The target is a bacterial DNA polymerase beta domain protein region.

Target sequence: MLDLSPTEQAEIREILARILPEKTEAWVFGSRATSRARRFSDLDLLIRADAPLSFGMLAELEEAFSESDLPFRVDVVDAHRISDEFRAHITAELQHFPVNAGGR

Starting nanobody, numbered sequentially along the chain: QLQLVESGGGLVQPGGSLRLSCEASGFAVSDYTIYWYRQAPGKQRELVAFINKYGSIDYADSVKGRFTISRDNAKNTVYLQMNSLRPEDTAIYYCAKLGIEGGRTRRYWGKGTPVTVSS

Here is the predicted structure of the unmutated complex.
Amino acid sequence: MLDLSPTEQAEIREILARILPEKTEAWVFGSRATSRARRFSDLDLLIRADAPLSFGMLAELEEAFSESDLPFRVDVVDAHRISDEFRAHITAELQHFPVNAGGR
Amino acid sequence: QLQLVESGGGLVQPGGSLRLSCEASGFAVSDYTIYWYRQAPGKQRELVAFINKYGSIDYADSVKGRFTISRDNAKNTVYLQMNSLRPEDTAIYYCAKLGIEGGRTRRYWGKGTPVTVSS
């Protein structure tokens, strides 16, 4: 169960869908995936598209989240750019975040 | 009181090098993504590089291979090593982080350090 309100999830989903390629997958990890989050705890997102995210996409995401109404910072981590050790460390806590929920 | 203070800018010839420092107070740089931006005269600020709290690093294509971001947690400082400088790298360089103000996300900026690359 993600520690995110429905309004927060909707805003995050809108931003991701607007900027990222259509077949992008997302997961939450860290405190908001493990029920340890406080009100202003970061949101840690692991993102996987079919290719590594371009710097331009990352810059657009950072700008969009900085202008959002979200009460926390969003850290985007590209699944194509993490070490095997880091992936193994977070794998057990990953919780899927539907980017295109309306496309079911 | 949260602060970011840039230093290390100056005048340098094309092909030269500078190391910029971003010293933080009021928070640990290891807990945040630290961004380097630059703003050339008459242009909008553009993101140049970042290092996130997990140590992941990326660069704008225009600086990749020439600029290196690094972090020294003991000094609470993030560096931008700029090599093979070109006139188009002339800008005011800012470091930044995201924070929360009034219940919403907002970007915090240093005051900037000017870099001029000119022959």
């Amino acid at each position: 169960m993600l520690d995110l309100s429905p309004t927060e999830q909707a805003e995050i989903r809108e931003i991701l869908a607007r900027i990222l390629p259509e077949k992008t997958e997302a997961w939450v990890f860290g405190s908001r995936a493990t029920s340890r989050a406080r009100r202003f705890s970061d949101l840690d997102l692991l993102i996987r598209a079919d290719a590594p995210l371009s710097f331009g996409m990352l810059a657009e995401l950072e700008e969009a989240f900085s202008e959002s109404d979200l009460p926390f910072r969003v850290d985007v981590v590209d699944a194509h750019r993490i070490s095997d050790e880091f992936r193994a460390h977070i794998t057990a806590e990953l919780q899927h975040f539907p980017v295109n929920a309306g496309g079911r | 009181q949260l602060q970011l203070v840039e230093s290390g800018g100056g005048l340098v010839q094309p092909g030269g090098s500078l190391r910029l420092s971003c010293e933080a107070s009021g928070f640990a740089v290891s807990d945040y993504t630290i961004y380097w931006y630059r703003q050339a005269p008459g242009k909008q600020r553009e993101l140049v590089a970042f290092i996130n709290k997990y140590g992941s690093i990326d660069y704008a294509d225009s600086v990749k291979g020439r600029f290196t971001i690094s972090r020294d947690n003991a000094k609470n400082t993030v560096y931008l090593q700029m090599n093979s400088l070109r006139p188009e790298d002339t800008a005011i360089y800012y470091c930044a982080k995201l924070g929360i103000e009034g219940g919403r996300t907002r970007r915090y900026w240093g005051k900037g350090t000017p870099v001029t690359v000119s022959s």

All structures and effects on binding described here come from a structure prediction model, and none has been measured.

The first mutant carries Y32A in the binder's CDR1, where the tyrosine rests against the target's R73. The result is a predicted loss, so the starting design remains the baseline, the best design so far. The model cannot place this mutant reliably, which leaves no new contacts to inspect. An aromatic ring offers arginine a broad surface to lie on, and alanine is probably too small to replace it.

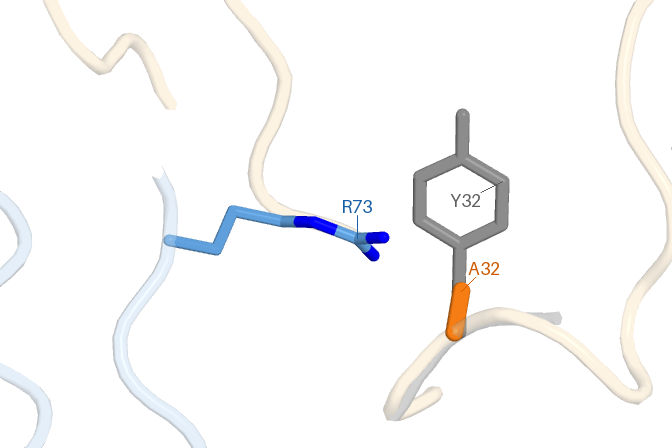
Y32A beside target R73, with the old side chain in gray, the new one in orange and the target in blue. These views use one predicted model apiece and draw its polar contacts as dashes; a bond that most other predictions lack is treated as absent in the text.

K53R changes a CDR2 lysine that forms salt bridges with the target's D42, D44 and D75. This mutant is predicted to bind more weakly and is set aside, with its position on the target uncertain. Arginine keeps the positive charge, so charge alone seems insufficient. The compact tip of lysine may fit among the clustered carboxylates in a way that the wide, flat guanidinium group cannot.

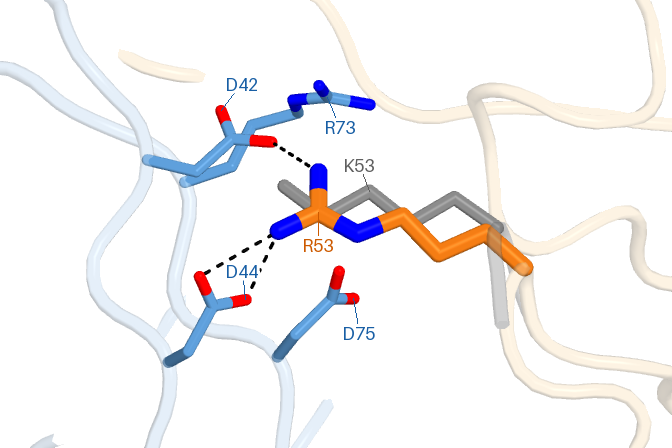
K53R with target residues D42, D44, R73 and D75.

Also in CDR2, D58N alters an aspartate that lies against target F55 and forms a salt bridge with target R81. The modelled interface improves, and the mutant becomes the baseline. N58 hydrogen-bonds to R81 and touches both F55 and L58 of the target, while a backbone hydrogen bond between binder T105 and target L70 is lost. A neutral amide is probably easier than a charge to bury beside this hydrophobic patch, and it can still make polar contacts.

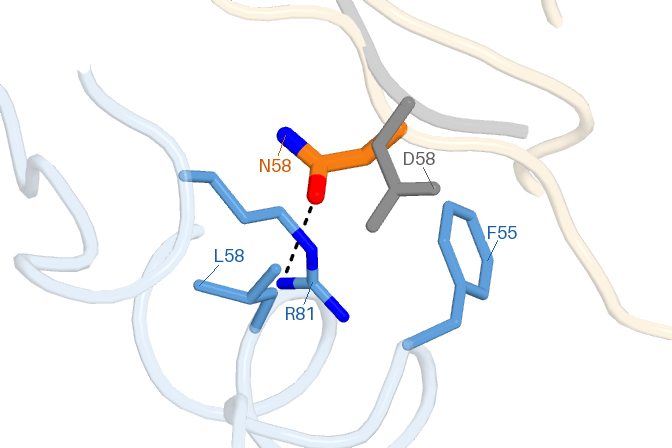
D58N with target residues F55, L58 and R81.

Y35H replaces a CDR1 tyrosine that, in the current baseline, leans on target E62 and hydrogen-bonds to it. Predicted binding is essentially unchanged, and the tyrosine stays. Histidine still touches E62 but makes no hydrogen bond, which suggests that this bond contributes little as long as a ring fills the space.

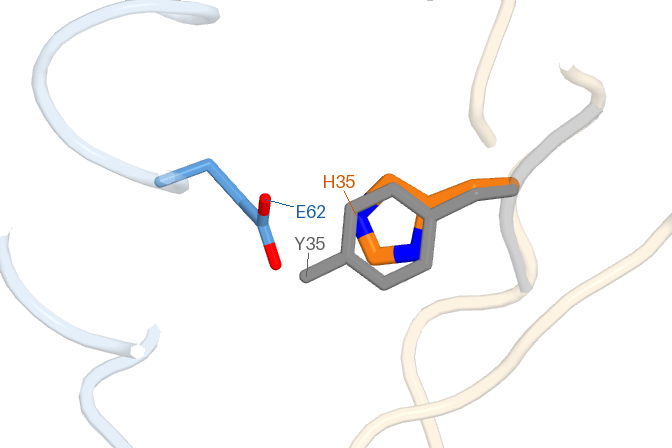
Y35H next to the target's E62.

In CDR3, I100D swaps out an isoleucine that nestles against the target's F40 and F72. The mutation is predicted to destabilize the complex and is dropped. No dependable bound structure emerges, but the old contacts suggest a reason: aspartate offers the phenylalanine rings little nonpolar surface, and its charge is costly to remove from water.

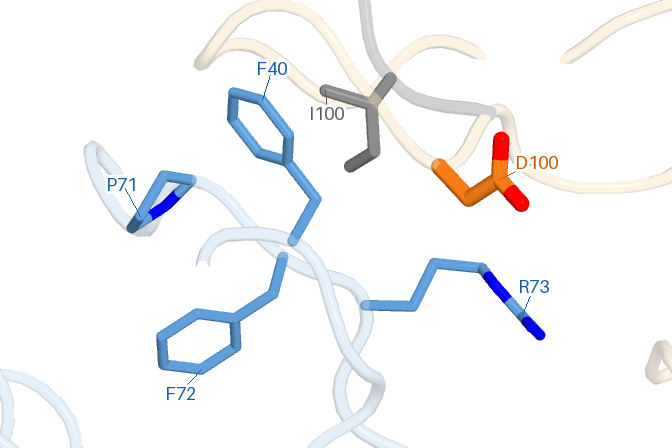
I100D with target residues F40, P71, F72 and R73.

Y59G removes the side chain of a CDR2 tyrosine that only grazes target F55. There is neither a predicted gain nor a loss, so the baseline stands. Glycine makes similarly marginal contact with F55, and the large ring appears to do little for this interface.

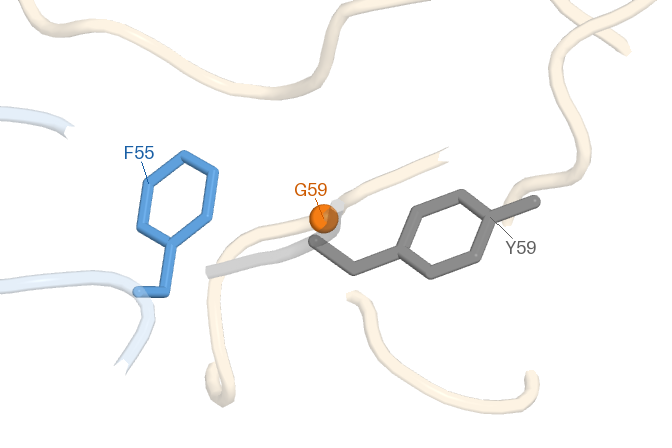
Y59G near the target's F55.

The next mutant combines G103V and T105N in CDR3. G103 sits at the fringe of target F40, L70 and P71, while T105 touches target F72 and hydrogen-bonds to the backbone of target S66. The pair brings a large predicted loss, and neither mutation is kept. The model finds no trustworthy arrangement for the complex. Valine could restrict the loop's shape, or asparagine could disturb its fit, but this mutant alone cannot separate the two.

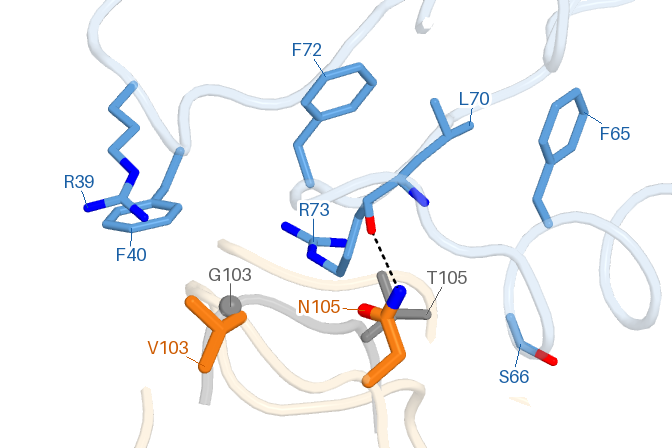
G103V and T105N with target residues R39, F40, F65, S66, L70, F72 and R73.

L98D puts an aspartate in place of a CDR3 leucine that contacts the target's S66 and R73. It is predicted to stabilize the complex and joins the baseline. D98 keeps both contacts and adds a hydrogen bond to S66, as binder R107 loses its own. Elsewhere, binder T105 gains a hydrogen bond to the backbone of target F65, and binder N58 loses touch with target L58. Binder K53 settles against target D75, though also near the like charge of R73. The likely lesson is that a site lined by serine and arginine suits a small acidic residue better than a hydrophobic one.

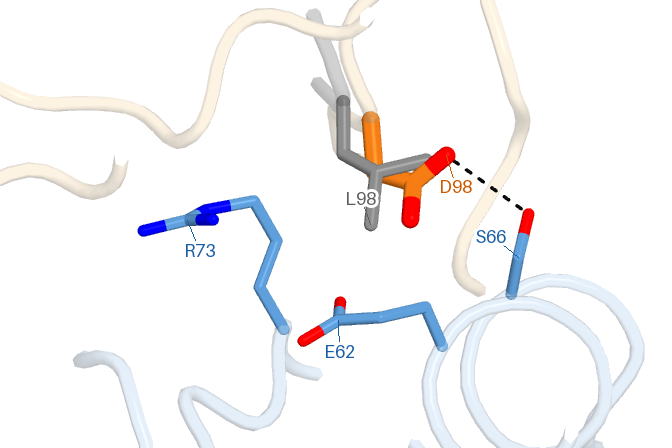
L98D with target residues E62, S66 and R73.

G103E changes the CDR3 glycine, which now brushes the target's F40, D69, L70 and P71. The modelled interface holds about level, and glycine is retained. The glutamate does form a salt bridge with target R39 and rests against F40. Perhaps the cost of ordering a long, flexible side chain cancels the benefit of these contacts.

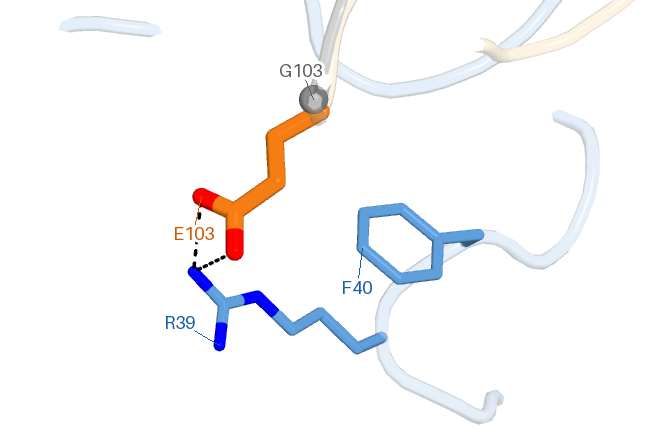
G103E beside the target's R39 and F40.

Y54F removes the hydroxyl from a CDR2 tyrosine that sits among target F29, D44, V77 and F86 and hydrogen-bonds to D44. This mutant is predicted to bind more tightly and becomes the baseline. Phenylalanine keeps the same neighbours and gives up only the hydrogen bond. In such a largely hydrophobic pocket, that bond probably fails to repay the cost of stripping water from the hydroxyl.

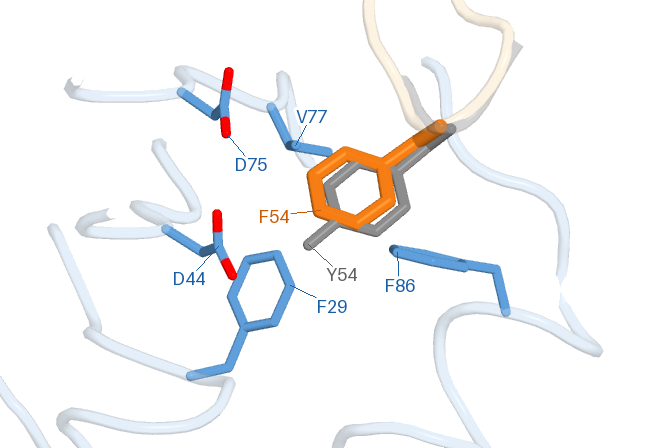
Y54F among target residues F29, D44, D75, V77 and F86.

N58T revisits the CDR2 asparagine, which touches target F55 and hydrogen-bonds to target R81. The modelled interface deteriorates, so asparagine stays. Threonine contacts the target's F55 and L58 but makes no bond to R81. Being neutral is apparently not enough here, and the reach and shape of the amide may matter as well.

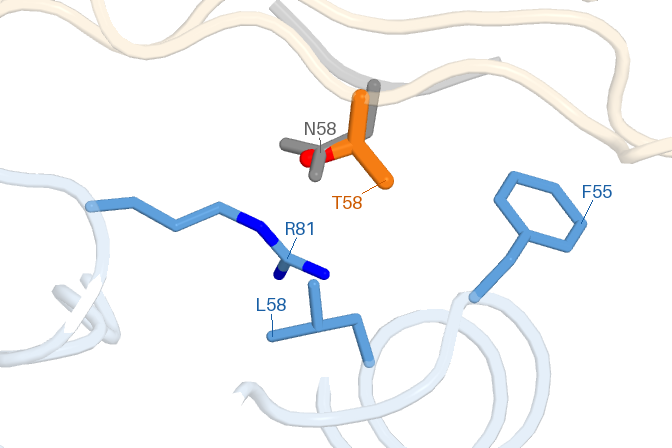
N58T with target residues F55, L58 and R81.

T105N now appears alone. In this baseline, the CDR3 threonine lies against target S66, hydrogen-bonds to the backbone of target F65 and S66, and again pairs its own backbone with that of target L70. Predicted binding stays about the same, and the mutation is not adopted. Asparagine preserves the bonds to F65 and L70 and trades S66 for contact with target F72 and R73. This tolerance points to G103V, or the combination, as the source of the earlier large predicted loss, although the baseline has since changed. Because position 103 accepts glutamate, valine's branching is a likelier problem than its size.

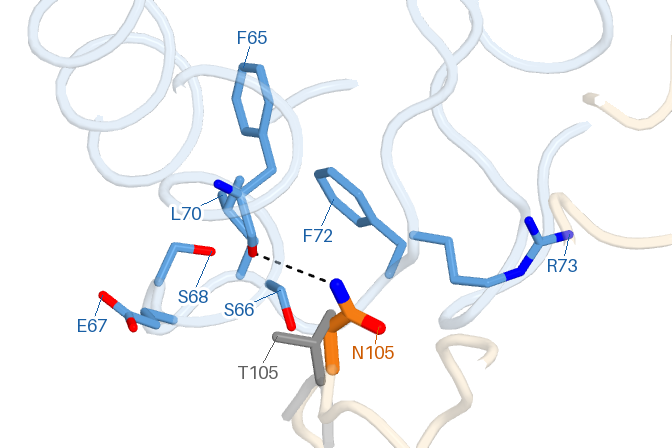
T105N with target residues F65, S66, E67, S68, L70, F72 and R73.

G99E and R104T arrive together in CDR3. G99 makes only glancing contact with target R73, whereas R104 hydrogen-bonds to the backbone of target E67 and S68. The outcome is a predicted loss, and both are discarded. E99 finds no lasting partner, and T104 merely skims the target's S68, D69 and L70. Losing the arginine's hydrogen bonds is one plausible cause, and losing the glycine's flexibility is another.

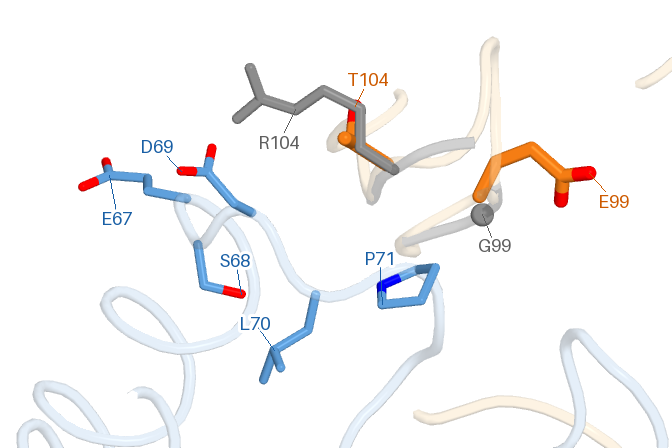
G99E and R104T with target residues E67, S68, D69, L70 and P71.

Another double mutant pairs T33A in CDR1 with F54Y in CDR2. In this baseline T33 is only loosely in touch with target R73 and D75, while F54 occupies the pocket formed by target F29, D44, V77 and F86. Together they are predicted to destabilize the complex, leaving the baseline as it is. Y54 regains its hydrogen bond to D44, A33 remains peripheral, and binder R104 loses its bonds to the backbone of target E67 and S68. Undoing Y54F could account for the result, so the effect of T33A is unresolved.

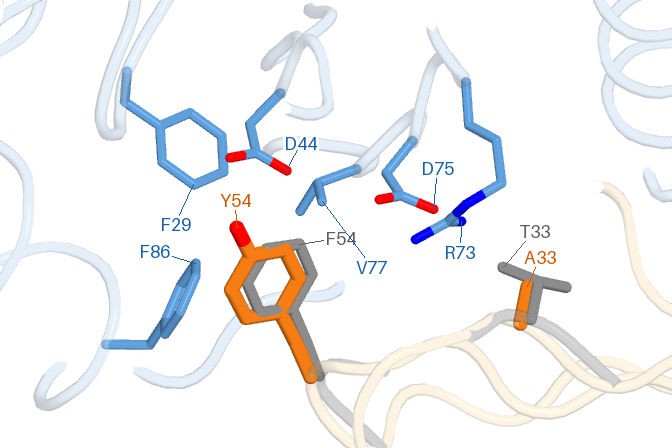
T33A and F54Y with target residues F29, D44, R73, D75, V77 and F86.

F54Y is next combined with I100Y, changing both that pocket residue and the CDR3 isoleucine that lies against target F40 and F72. This mutant is predicted to bind far more weakly and is not carried forward. Its placement is too uncertain for contacts to explain why. Tyrosine is already the less favored residue at position 54, and a bulky ring at position 100 may add crowding, but I100Y is not tested alone.

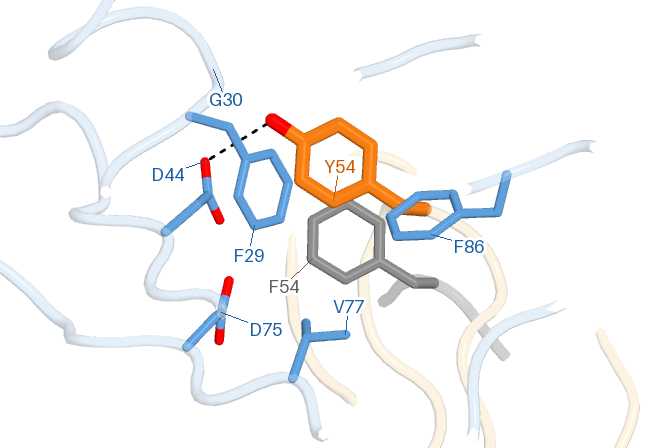
The F54Y mutation with target residues F29, G30, D44, D75, V77 and F86.

S56I and Y59L both fall in CDR2, where S56 has no consistent contact with the target and Y59 lightly brushes target F55. The pair yields a predicted gain, and both enter the baseline. I56 now reaches target V77, which also borders binder F54, while L59 stays at the margin of F55. Extending the hydrophobic contact around V77 is a plausible explanation, especially given the indifference to Y59G, though neither mutation's share is isolated.

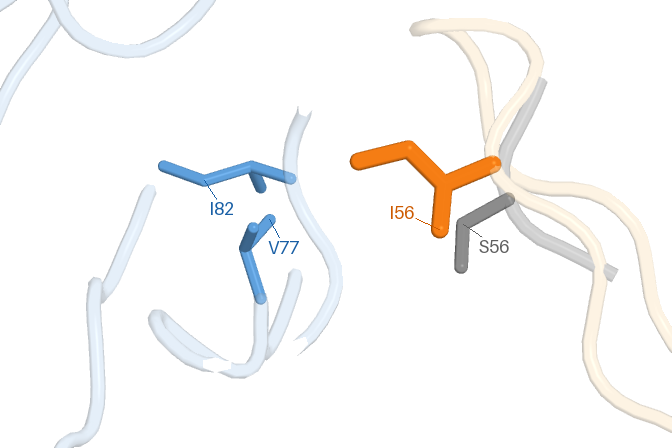
S56I beside the target's V77 and I82.

T33Q lengthens the CDR1 threonine, which in this baseline hydrogen-bonds to target D75. The modelled interface deteriorates, and threonine is kept. Glutamine bonds to target E62 instead. Binder D98 no longer rests against target S66, and binder T105 loses its bond to the backbone of target F65. Binder K53 is no longer close to the like charge of target R73, but that relief seems too small to offset the disruption caused by the longer side chain.

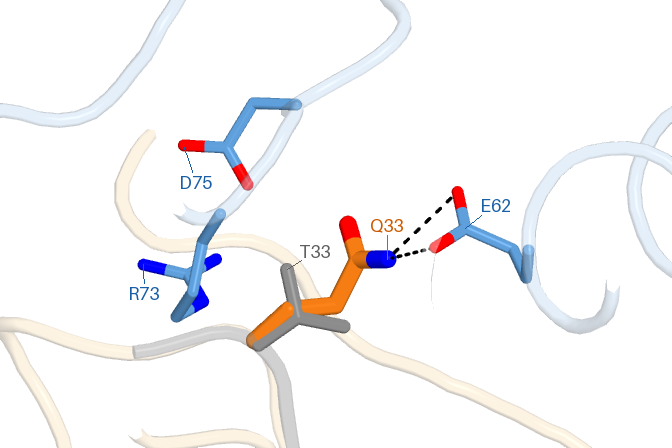
T33Q with target residues E62, R73 and D75.

The best design overall carries Y54F, S56I, D58N, Y59L and L98D. Its interface is modelled with confidence, and it is predicted to bind far more tightly than the starting nanobody.

Final sequence: QLQLVESGGGLVQPGGSLRLSCEASGFAVSDYTIYWYRQAPGKQRELVAFINKFGIINLADSVKGRFTISRDNAKNTVYLQMNSLRPEDTAIYYCAKDGIEGGRTRRYWGKGTPVTVSS

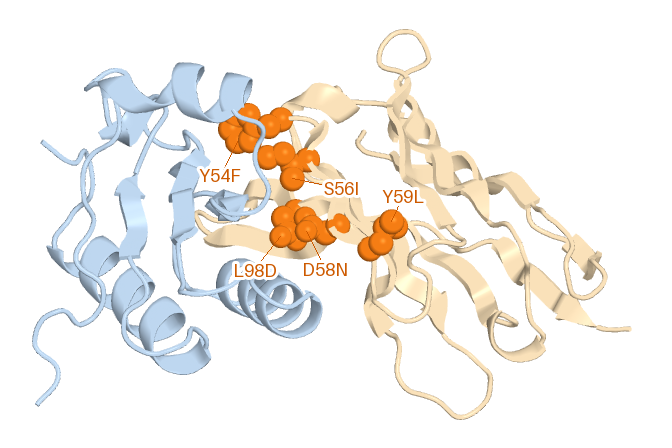
The whole final complex, with the target in pale blue, the binder in pale orange and the side chains that differ from the start as orange spheres.

Against this target, the predictions favor a CDR2 that combines a well-fitted charge with hydrophobic contact. Lysine at position 53 meets the target's acidic D42, D44 and D75, phenylalanine at 54 fills the pocket lined by target F29, V77 and F86, and isoleucine at 56 adds contact with V77. Binder L47, F50, N58 and A60 gather around target F55, with a neutral amide preferred at 58 even though its bond to target R81 is absent from the final model.

In CDR1, the predictions favor tyrosine at 32 against target R73 and a short polar threonine at 33 facing target D75. In CDR3, they favor aspartate at 98 beside target S66 and R73, and an aliphatic side chain at 100 against target F40, P71 and F72. Binder R104 and T105 hydrogen-bond to the target's backbone between F65 and L70.

Binder positions 35, 59, 103 and 105 each accept at least one substitution with little predicted effect. The changes to avoid, according to the predictions, are removing the ring at 32, glutamine at 33, arginine at 53, a hydroxyl on the ring at 54, aspartate or threonine at 58, and a negative charge at 100. The pairs G103V with T105N, G99E with R104T, and F54Y with I100Y are also disfavored. Across the series, matching a side chain to its surroundings appears to do more for predicted binding than simply adding a hydrogen bond or salt bridge.